User: Which surface of the target does this minibinder cover? The target is a putative enzyme related to lactoylglutathione lyase, from Rhodobacterales.

Target sequence: MTPYFTVPDADGFITFLHALFGAELIKDTRYDNGTIQHARLRIGTSVLMLNQATRDYPANISQIHIQVSDAAAAYAKALELGAISLMSPNLRPHGEHMAGITDPFGNIWWLASRA

Starting binder: RRRRLTRREFRREVRRLLRRLRRELARVARRFRRKGLSAFERALILVRLQRRYHAELRRKARRYGAPDRYIRRHFRRFARFFNDFNEESAAADQ

Predicted structure:
Amino acid sequence: MTPYFTVPDADGFITFLHALFGAELIKDTRYDNGTIQHARLRIGTSVLMLNQATRDYPANISQIHIQVSDAAAAYAKALELGAISLMSPNLRPHGEHMAGITDPFGNIWWLASRA
Amino acid sequence: RRRRLTRREFRREVRRLLRRLRRELARVARRFRRKGLSAFERALILVRLQRRYHAELRRKARRYGAPDRYIRRHFRRFARFFNDFNEESAAADQ
């Protein structure tokens, strides 16, 4: 399963994903005006895709659950990067630490790590 | 037909948006205290509000001609209002 994001600022989103999750750009293609037509990134063993939202292809809301090494640390980093808190880090009934944020591009991220 | 904004007009529009956001967050805070909303329902309310204000800011920035990195700085200003609200709400709830 490979998530596909359509976002208002694809270049900024790539920077955000790199800073927060260590995402690495695999490949991109761009229109002549320099906007991203299609990009593919890797986070760990996972791949994700994205493009620049346009009038004809407007941004969507993606909701992602992601395992990270330290949910509280990832949450704090996300807020530094301009994310909005949805749920502060807390221990869930099933033994995971979990936090929630929205990124500056309108996507929802549930950050989880083992307790 | 889009008329460009001057720097002064753009700054005024951003201040207007921030004041409006503060008022809406106050209303949202009261709503969250009165209703037994799930974490997901709260997330949806906040993300819809964020998207609306970010879209408005992008429209104004386009009319002013601001570069994308400048727009991202303003998102951080909006984020502080949400984060202050969420921290206060979390502390009040325990």

Expert: It covers the target's strand residues I84, S85, L86, T102 and I108, along with loops carrying P8, D9, I61, G82 and P104. The binder's second helix lies across the strands, while its third runs from D9 past G82 to S85. All structures and changes in binding here come from computation, not measurement.

User: What happens when the binder takes E24D, V47R, F82L and N86R?

Expert: Predicted affinity is lower. The variant has no reliable placement, so its contacts are unknown. Originally, V47 rests on target T102 and I108, F82 on target I84, and N86 hydrogen-bonds to the target's S85 backbone; E24 has no lasting contact. No single mutation can be blamed.

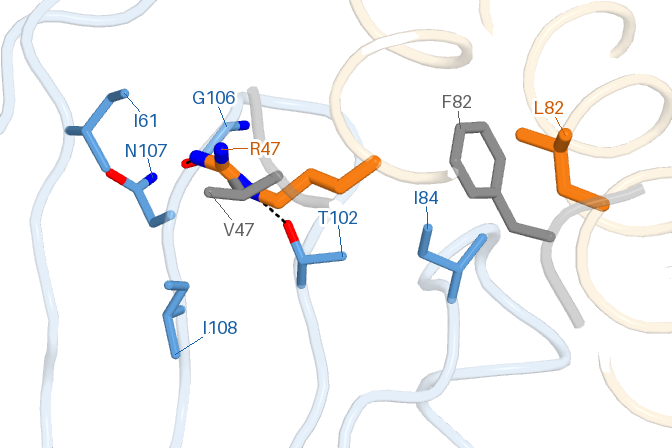
V47R and F82L near target I84, T102 and I108, with old side chains gray, new ones orange and target residues blue. Only one of the repeated predictions is pictured each time, with dashes for its possible hydrogen bonds; the text counts only contacts that most of the models share.

User: And A79Y with N86Y?

Expert: This is a poorer predicted binder, again with an uncertain pose. Binder A79 sits against target G82, and since glycine lets a helix approach closely, a ring may not fit there. The simultaneous change beside target S85 leaves that unproven.

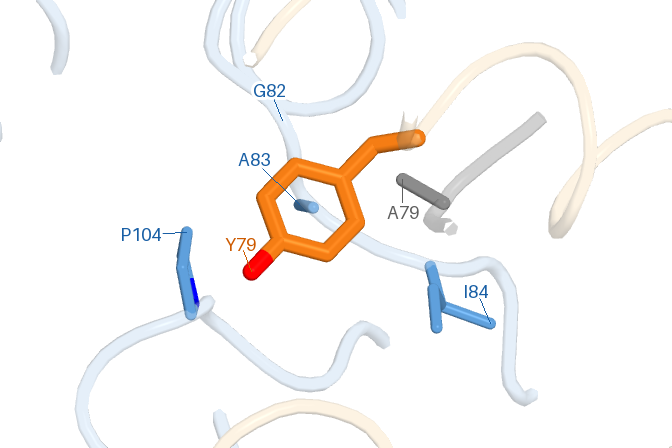
A79Y beside target G82, A83 and I84.

User: How about R51H, R76Y, N83Y and A90S?

Expert: The modelled interaction gets weaker, and no dependable pose emerges. Binder R51 hydrogen-bonds to the target backbone at A59 and N60, and binder N83 at A83 and S85. Shorter histidine and bulkier tyrosine may not reproduce those bonds. The binder's R76 and A90 have little contact to lose.

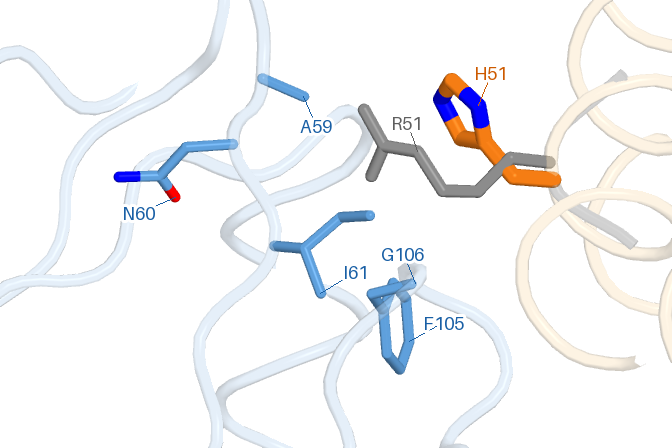
R51H overlaid on the earlier pose, near target A59, N60 and I61.

User: What do A79R and N86D do?

Expert: They lower predicted affinity. The pose is unresolved, but the mutations put a long side chain where alanine meets target G82, and a carboxylate, which cannot donate a hydrogen bond, where asparagine meets the target's S85 backbone. Either could matter.

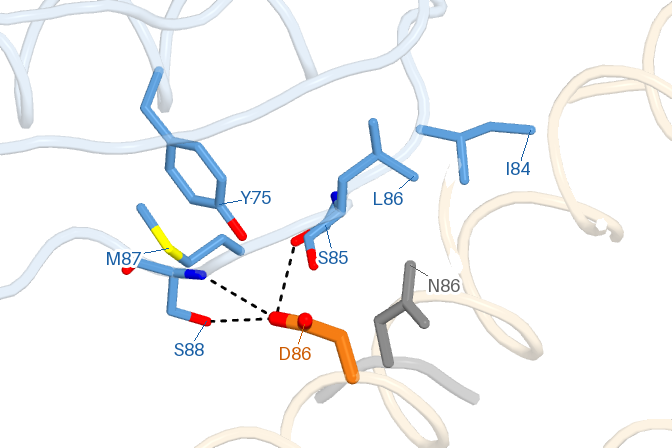
N86D near target S85, L86 and S88.

User: What about F75Y alone?

Expert: It makes a much better predicted binder. On the third helix, phenylalanine only grazes target P104, whereas tyrosine lies against both P104 and F105. The hydroxyl may help seat the ring at a partly exposed edge. This becomes the best design so far.

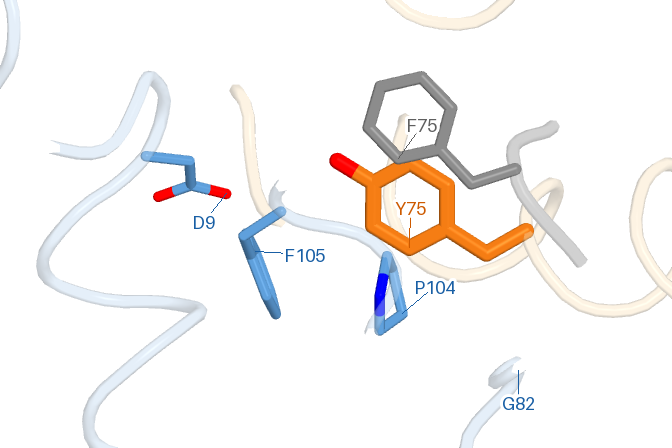
F75Y near target D9, P104 and F105.

User: Building on that, what of R58E and D68E?

Expert: Predicted affinity drops. Binder R58 leans on target P8, a contact glutamate loses, and E68 keeps a negative charge close to target D9. Making the binder more negative near that acidic loop is plausibly unfavorable. Binder L46 also leaves target L86, although L44 picks up target I61.

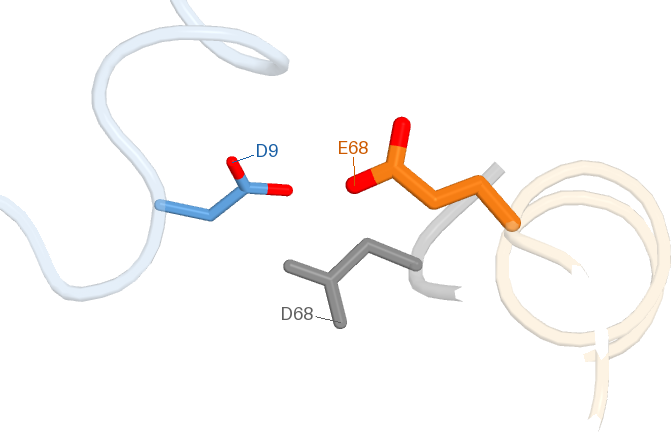
D68E near target D9, with the old binder overlaid on the new pose.

User: And R72H?

Expert: The modelled interaction weakens. Binder R72 forms a salt bridge with target D9; histidine keeps a hydrogen bond to it and still touches target G12. Being mostly uncharged, it probably complements the aspartate less well.

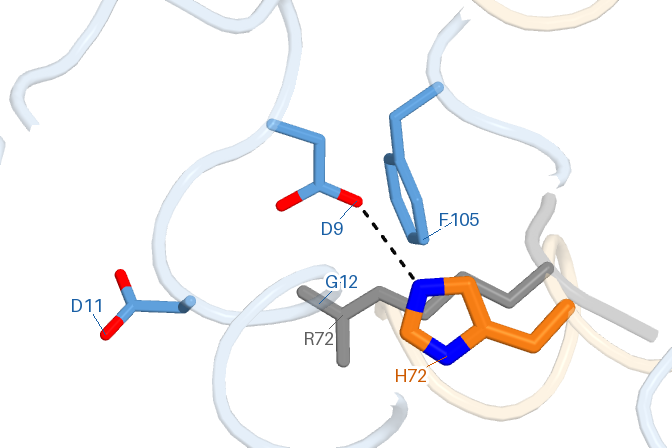
R72H near target D9, D11 and G12.

User: How do H54T, D68N, A79V and F82Y fare?

Expert: Predicted affinity is far lower, with no trustworthy pose. Threonine may be too short to repeat binder H54's hydrogen bond to the target's P104 backbone. The others remove a charge near target D9, add bulk at G82 and add a hydroxyl near I84, and their effects cannot be separated.

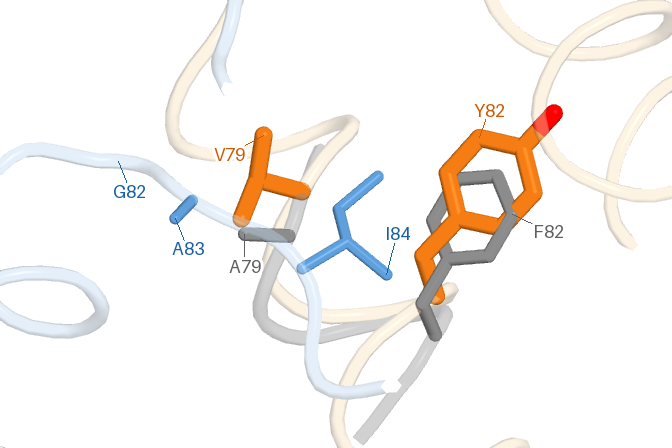
A79V and F82Y near target G82, A83 and I84.

User: What about F40Y with R58Y?

Expert: That variant is a poorer predicted binder. Binder Y58 touches target P8 and D9, but Y40 only skims target Q63, where phenylalanine sat firmly. Binder R72 also loses its salt bridge with target D9, perhaps displaced by the new ring at 58.

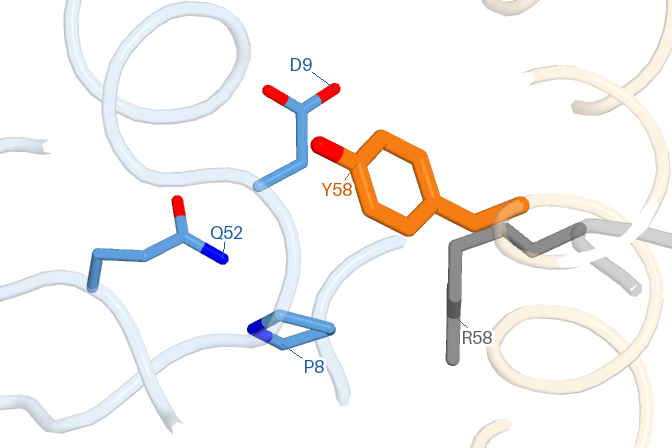
R58Y near target P8 and D9.

User: And N83Q?

Expert: Predicted affinity falls. In the best design so far, binder N83 just brushes target S85, and the longer glutamine brushes target L79 instead. Such faint contacts do not explain the result.

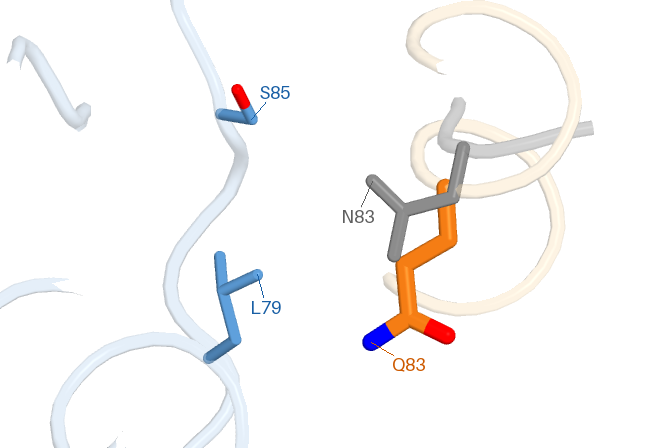
N83Q near target L79 and S85.

User: What comes of L46H, R51Y, Y75K and A79S?

Expert: The modelled interaction gets far weaker, and the binder cannot be placed with confidence. The mutations remove leucine from target L86, arginine from the target's N60 backbone, the aromatic ring from P104 and F105, and alanine from G82. Losing that ring is a reasonable suspect, though not an isolated one.

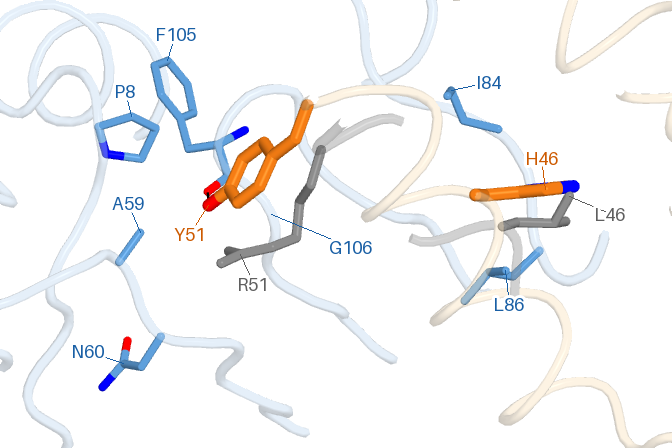
R51Y and L46H near target N60, L86 and G106.

User: How about N86Y with A90Q?

Expert: Predicted affinity is higher. Where binder N86 hardly reaches target S85, tyrosine stretches along the strand from S85 to S88 and hydrogen-bonds to S88's side chain and backbone. Binder position 90 has no lasting contact either way, so tyrosine is the likelier cause. It also casts more suspicion on A79Y in the earlier pairing. Both mutations join F75Y in the best design so far.

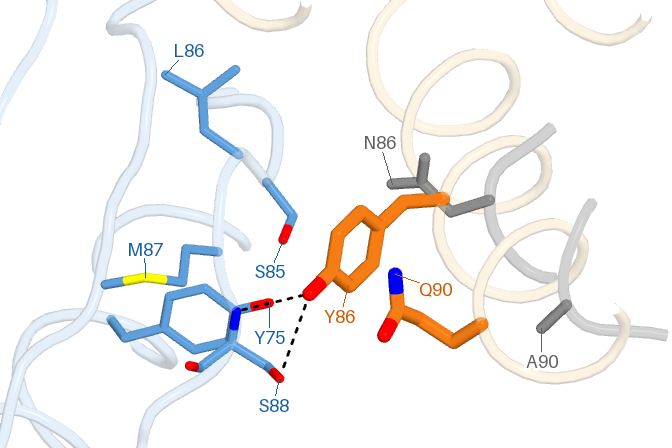
N86Y and A90Q with target S85, L86, M87 and S88.

User: What do F40W, R72Q, R76N and A79L do?

Expert: They give a much poorer predicted binder with no settled pose. Arginines that meet target D9 and E80 become neutral, while the side chains facing target Q63 and G82 grow. Lost charge pairing and crowding are both possible.

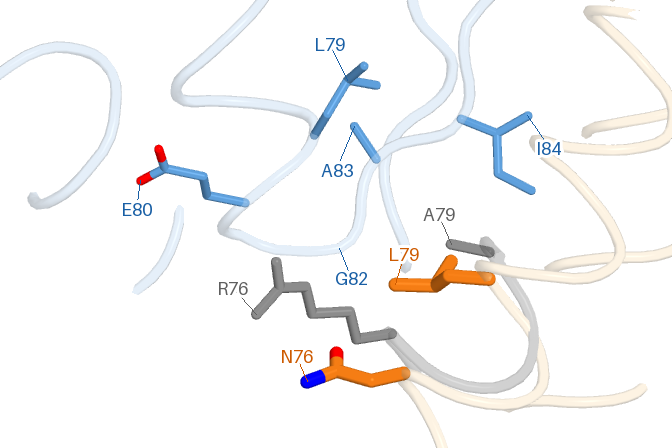
A79L and R76N near target E80 and G82.

User: And F40T, D68H, A79G and F82H?

Expert: Predicted affinity drops sharply. Binder T40 loses target Q63, G79 scarcely meets target G82, and H82 offers target I84 a more polar ring. H68 removes a like-charge pairing with target D9, but the binder's R72 salt bridge disappears too. Glycine may also destabilize the helix, so smaller is not necessarily safer.

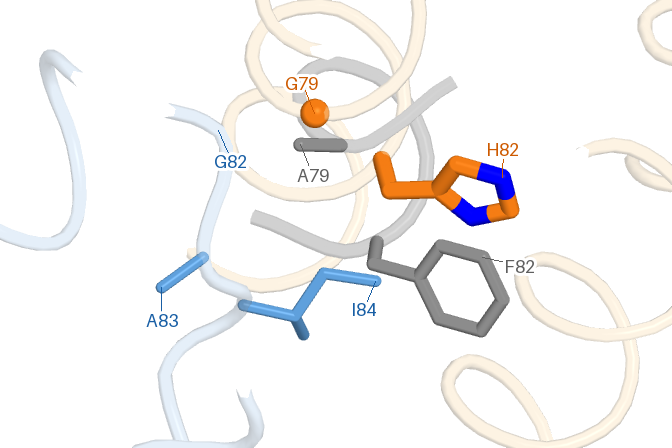
A79G and F82H near target G82 and I84.

User: What happens with V47R, Q50H, H54N and F85V?

Expert: The modelled interaction gets much stronger. Like valine, binder R47 lies against target T102 and I108, but it adds hydrogen bonds to T102 and the G106 backbone. Arginine suits such a spot, with a nonpolar stem and a polar tip.

Binder H50 keeps target I84 but loses glutamine's bonds to T102 and D103. N54 preserves the bond to the target's P104 backbone, which binder R58 now also reaches, and binder position 85 stays out of contact. No mutation earns sole credit, especially as V47R also appears in a poorer predicted binder. All four carry forward.

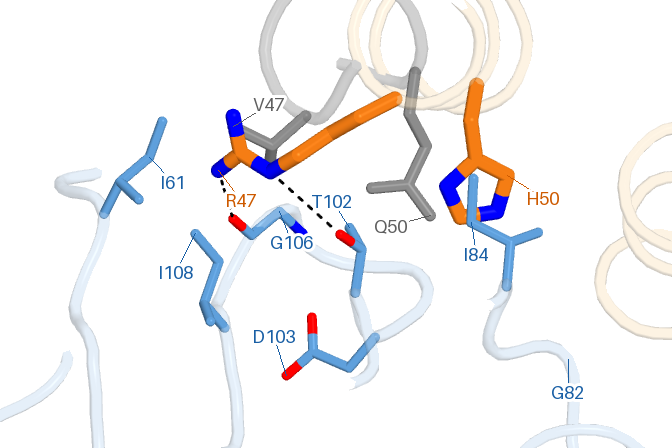
V47R and Q50H near target I84, T102, G106 and I108.

User: From there, what about H50W and Y86N?

Expert: Predicted affinity is much lower. Binder W50 touches more than histidine does, adding target G82, T102, P104 and a bond to the D103 backbone, while N86 retains only a trace of tyrosine's contact with target S85. Losing tyrosine may outweigh those additions, or tryptophan may fit with strain.

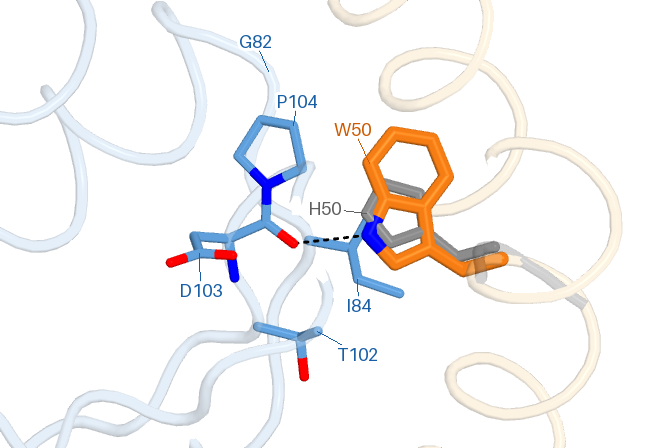
H50W near target I84, T102, D103 and P104.

User: And A43N?

Expert: It is a poorer predicted binder. Asparagine keeps alanine's contact with target L86 and adds a backbone hydrogen bond there. However, binder F40 leaves that leucine and R47 loses its bonds to target T102 and G106. The larger side chain may shift the second helix, at a cost that new bonds nearby do not repay.

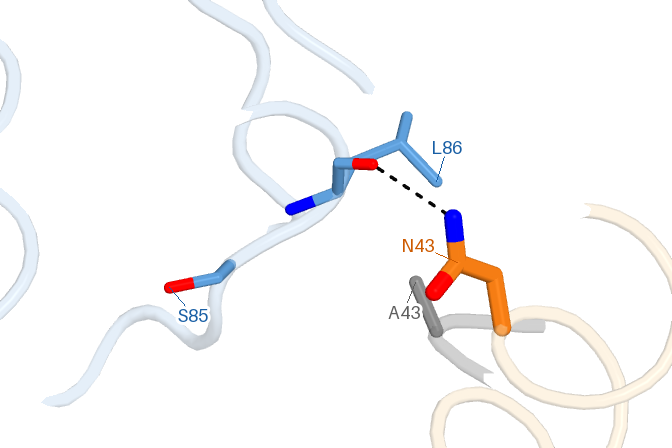
A43N beside target S85 and L86.

User: What about D68S with F82I?

Expert: Predicted affinity is about the same. Serine removes a negative charge near target D11 but makes little contact, and isoleucine takes over phenylalanine's place on target I84. Both may be tolerated, or their effects may cancel. Neither is kept.

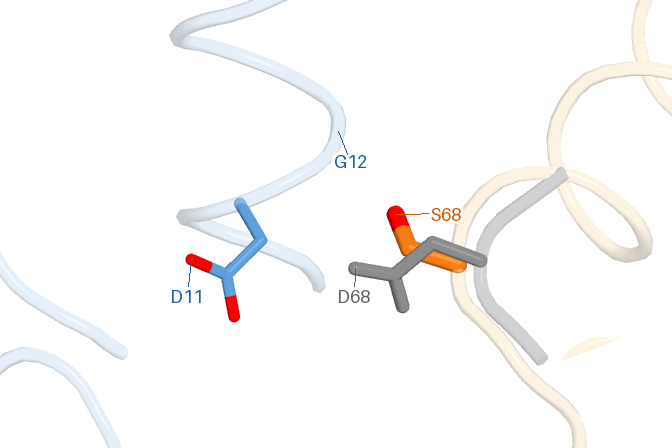
D68S near target D11 and G12.

User: And A79E with F82L?

Expert: The modelled interaction is far weaker, and the pose is uncertain. Leucine stays hydrophobic at the position facing target I84, whereas glutamate brings bulk and charge to the close approach at target G82. That makes A79E the likelier problem, though F82L is never tried alone.

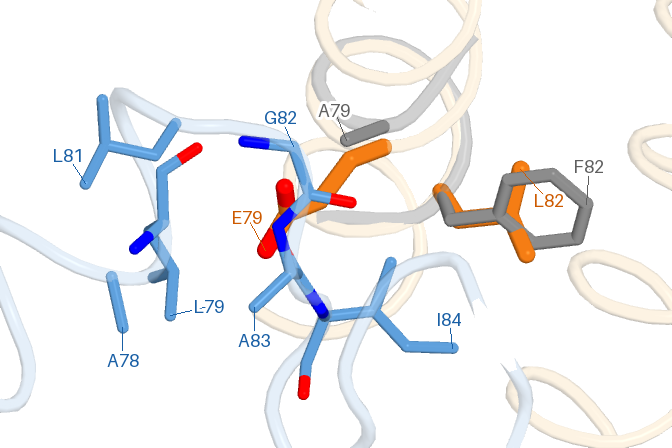
A79E and F82L overlaid on the earlier pose, near target G82 and I84.

User: Which design is best overall?

Expert: The one combining V47R, Q50H, H54N, F75Y, F85V, N86Y and A90Q. It is a far better predicted binder than the start, with a confidently modelled interface.

Final sequence: RRRRLTRREFRREVRRLLRRLRRELARVARRFRRKGLSAFERALILRRLHRRYNAELRRKARRYGAPDRYIRRHYRRFARFFNDVYEESQAADQ

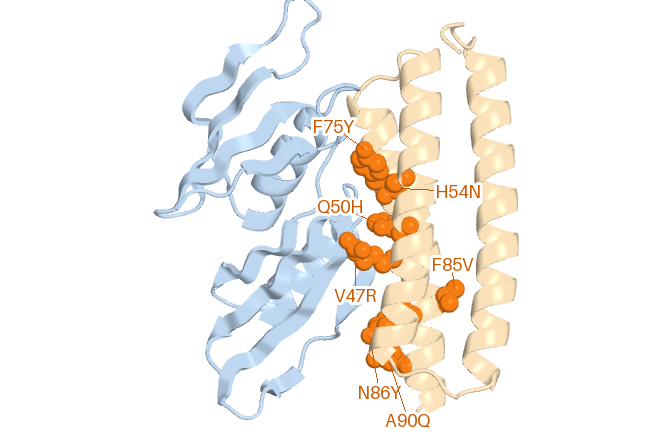
The final complex, with the target pale blue, the binder pale orange and side chains that differ from the start as orange spheres.

User: So what does this target want from a binder?

Expert: On the binder's third helix, the predictions favor tyrosine at 75, which covers target P104 and F105 and, in the final design, hydrogen-bonds to D9. This is the only gain isolated to one mutation. They also favor tyrosine at 86 along target S85, asparagine at 83, alanine at 79 against target G82, and phenylalanine or isoleucine at 82 against target I84.

On the second helix, they favor alanine at 43 beside target L86, and the combination of arginine at 47 by target T102 and G106, histidine at 50 on I84, and asparagine at 54 bonding to the P104 backbone. The binder's F40, R51, R58 and R72 are worth keeping.

The predictions argue against adding negative charge near target D9, and against gaining one hydrogen bond at the expense of neighboring contacts. Every variant replacing binder A79 has lower predicted affinity, so it is best left alone, though each also carries other mutations.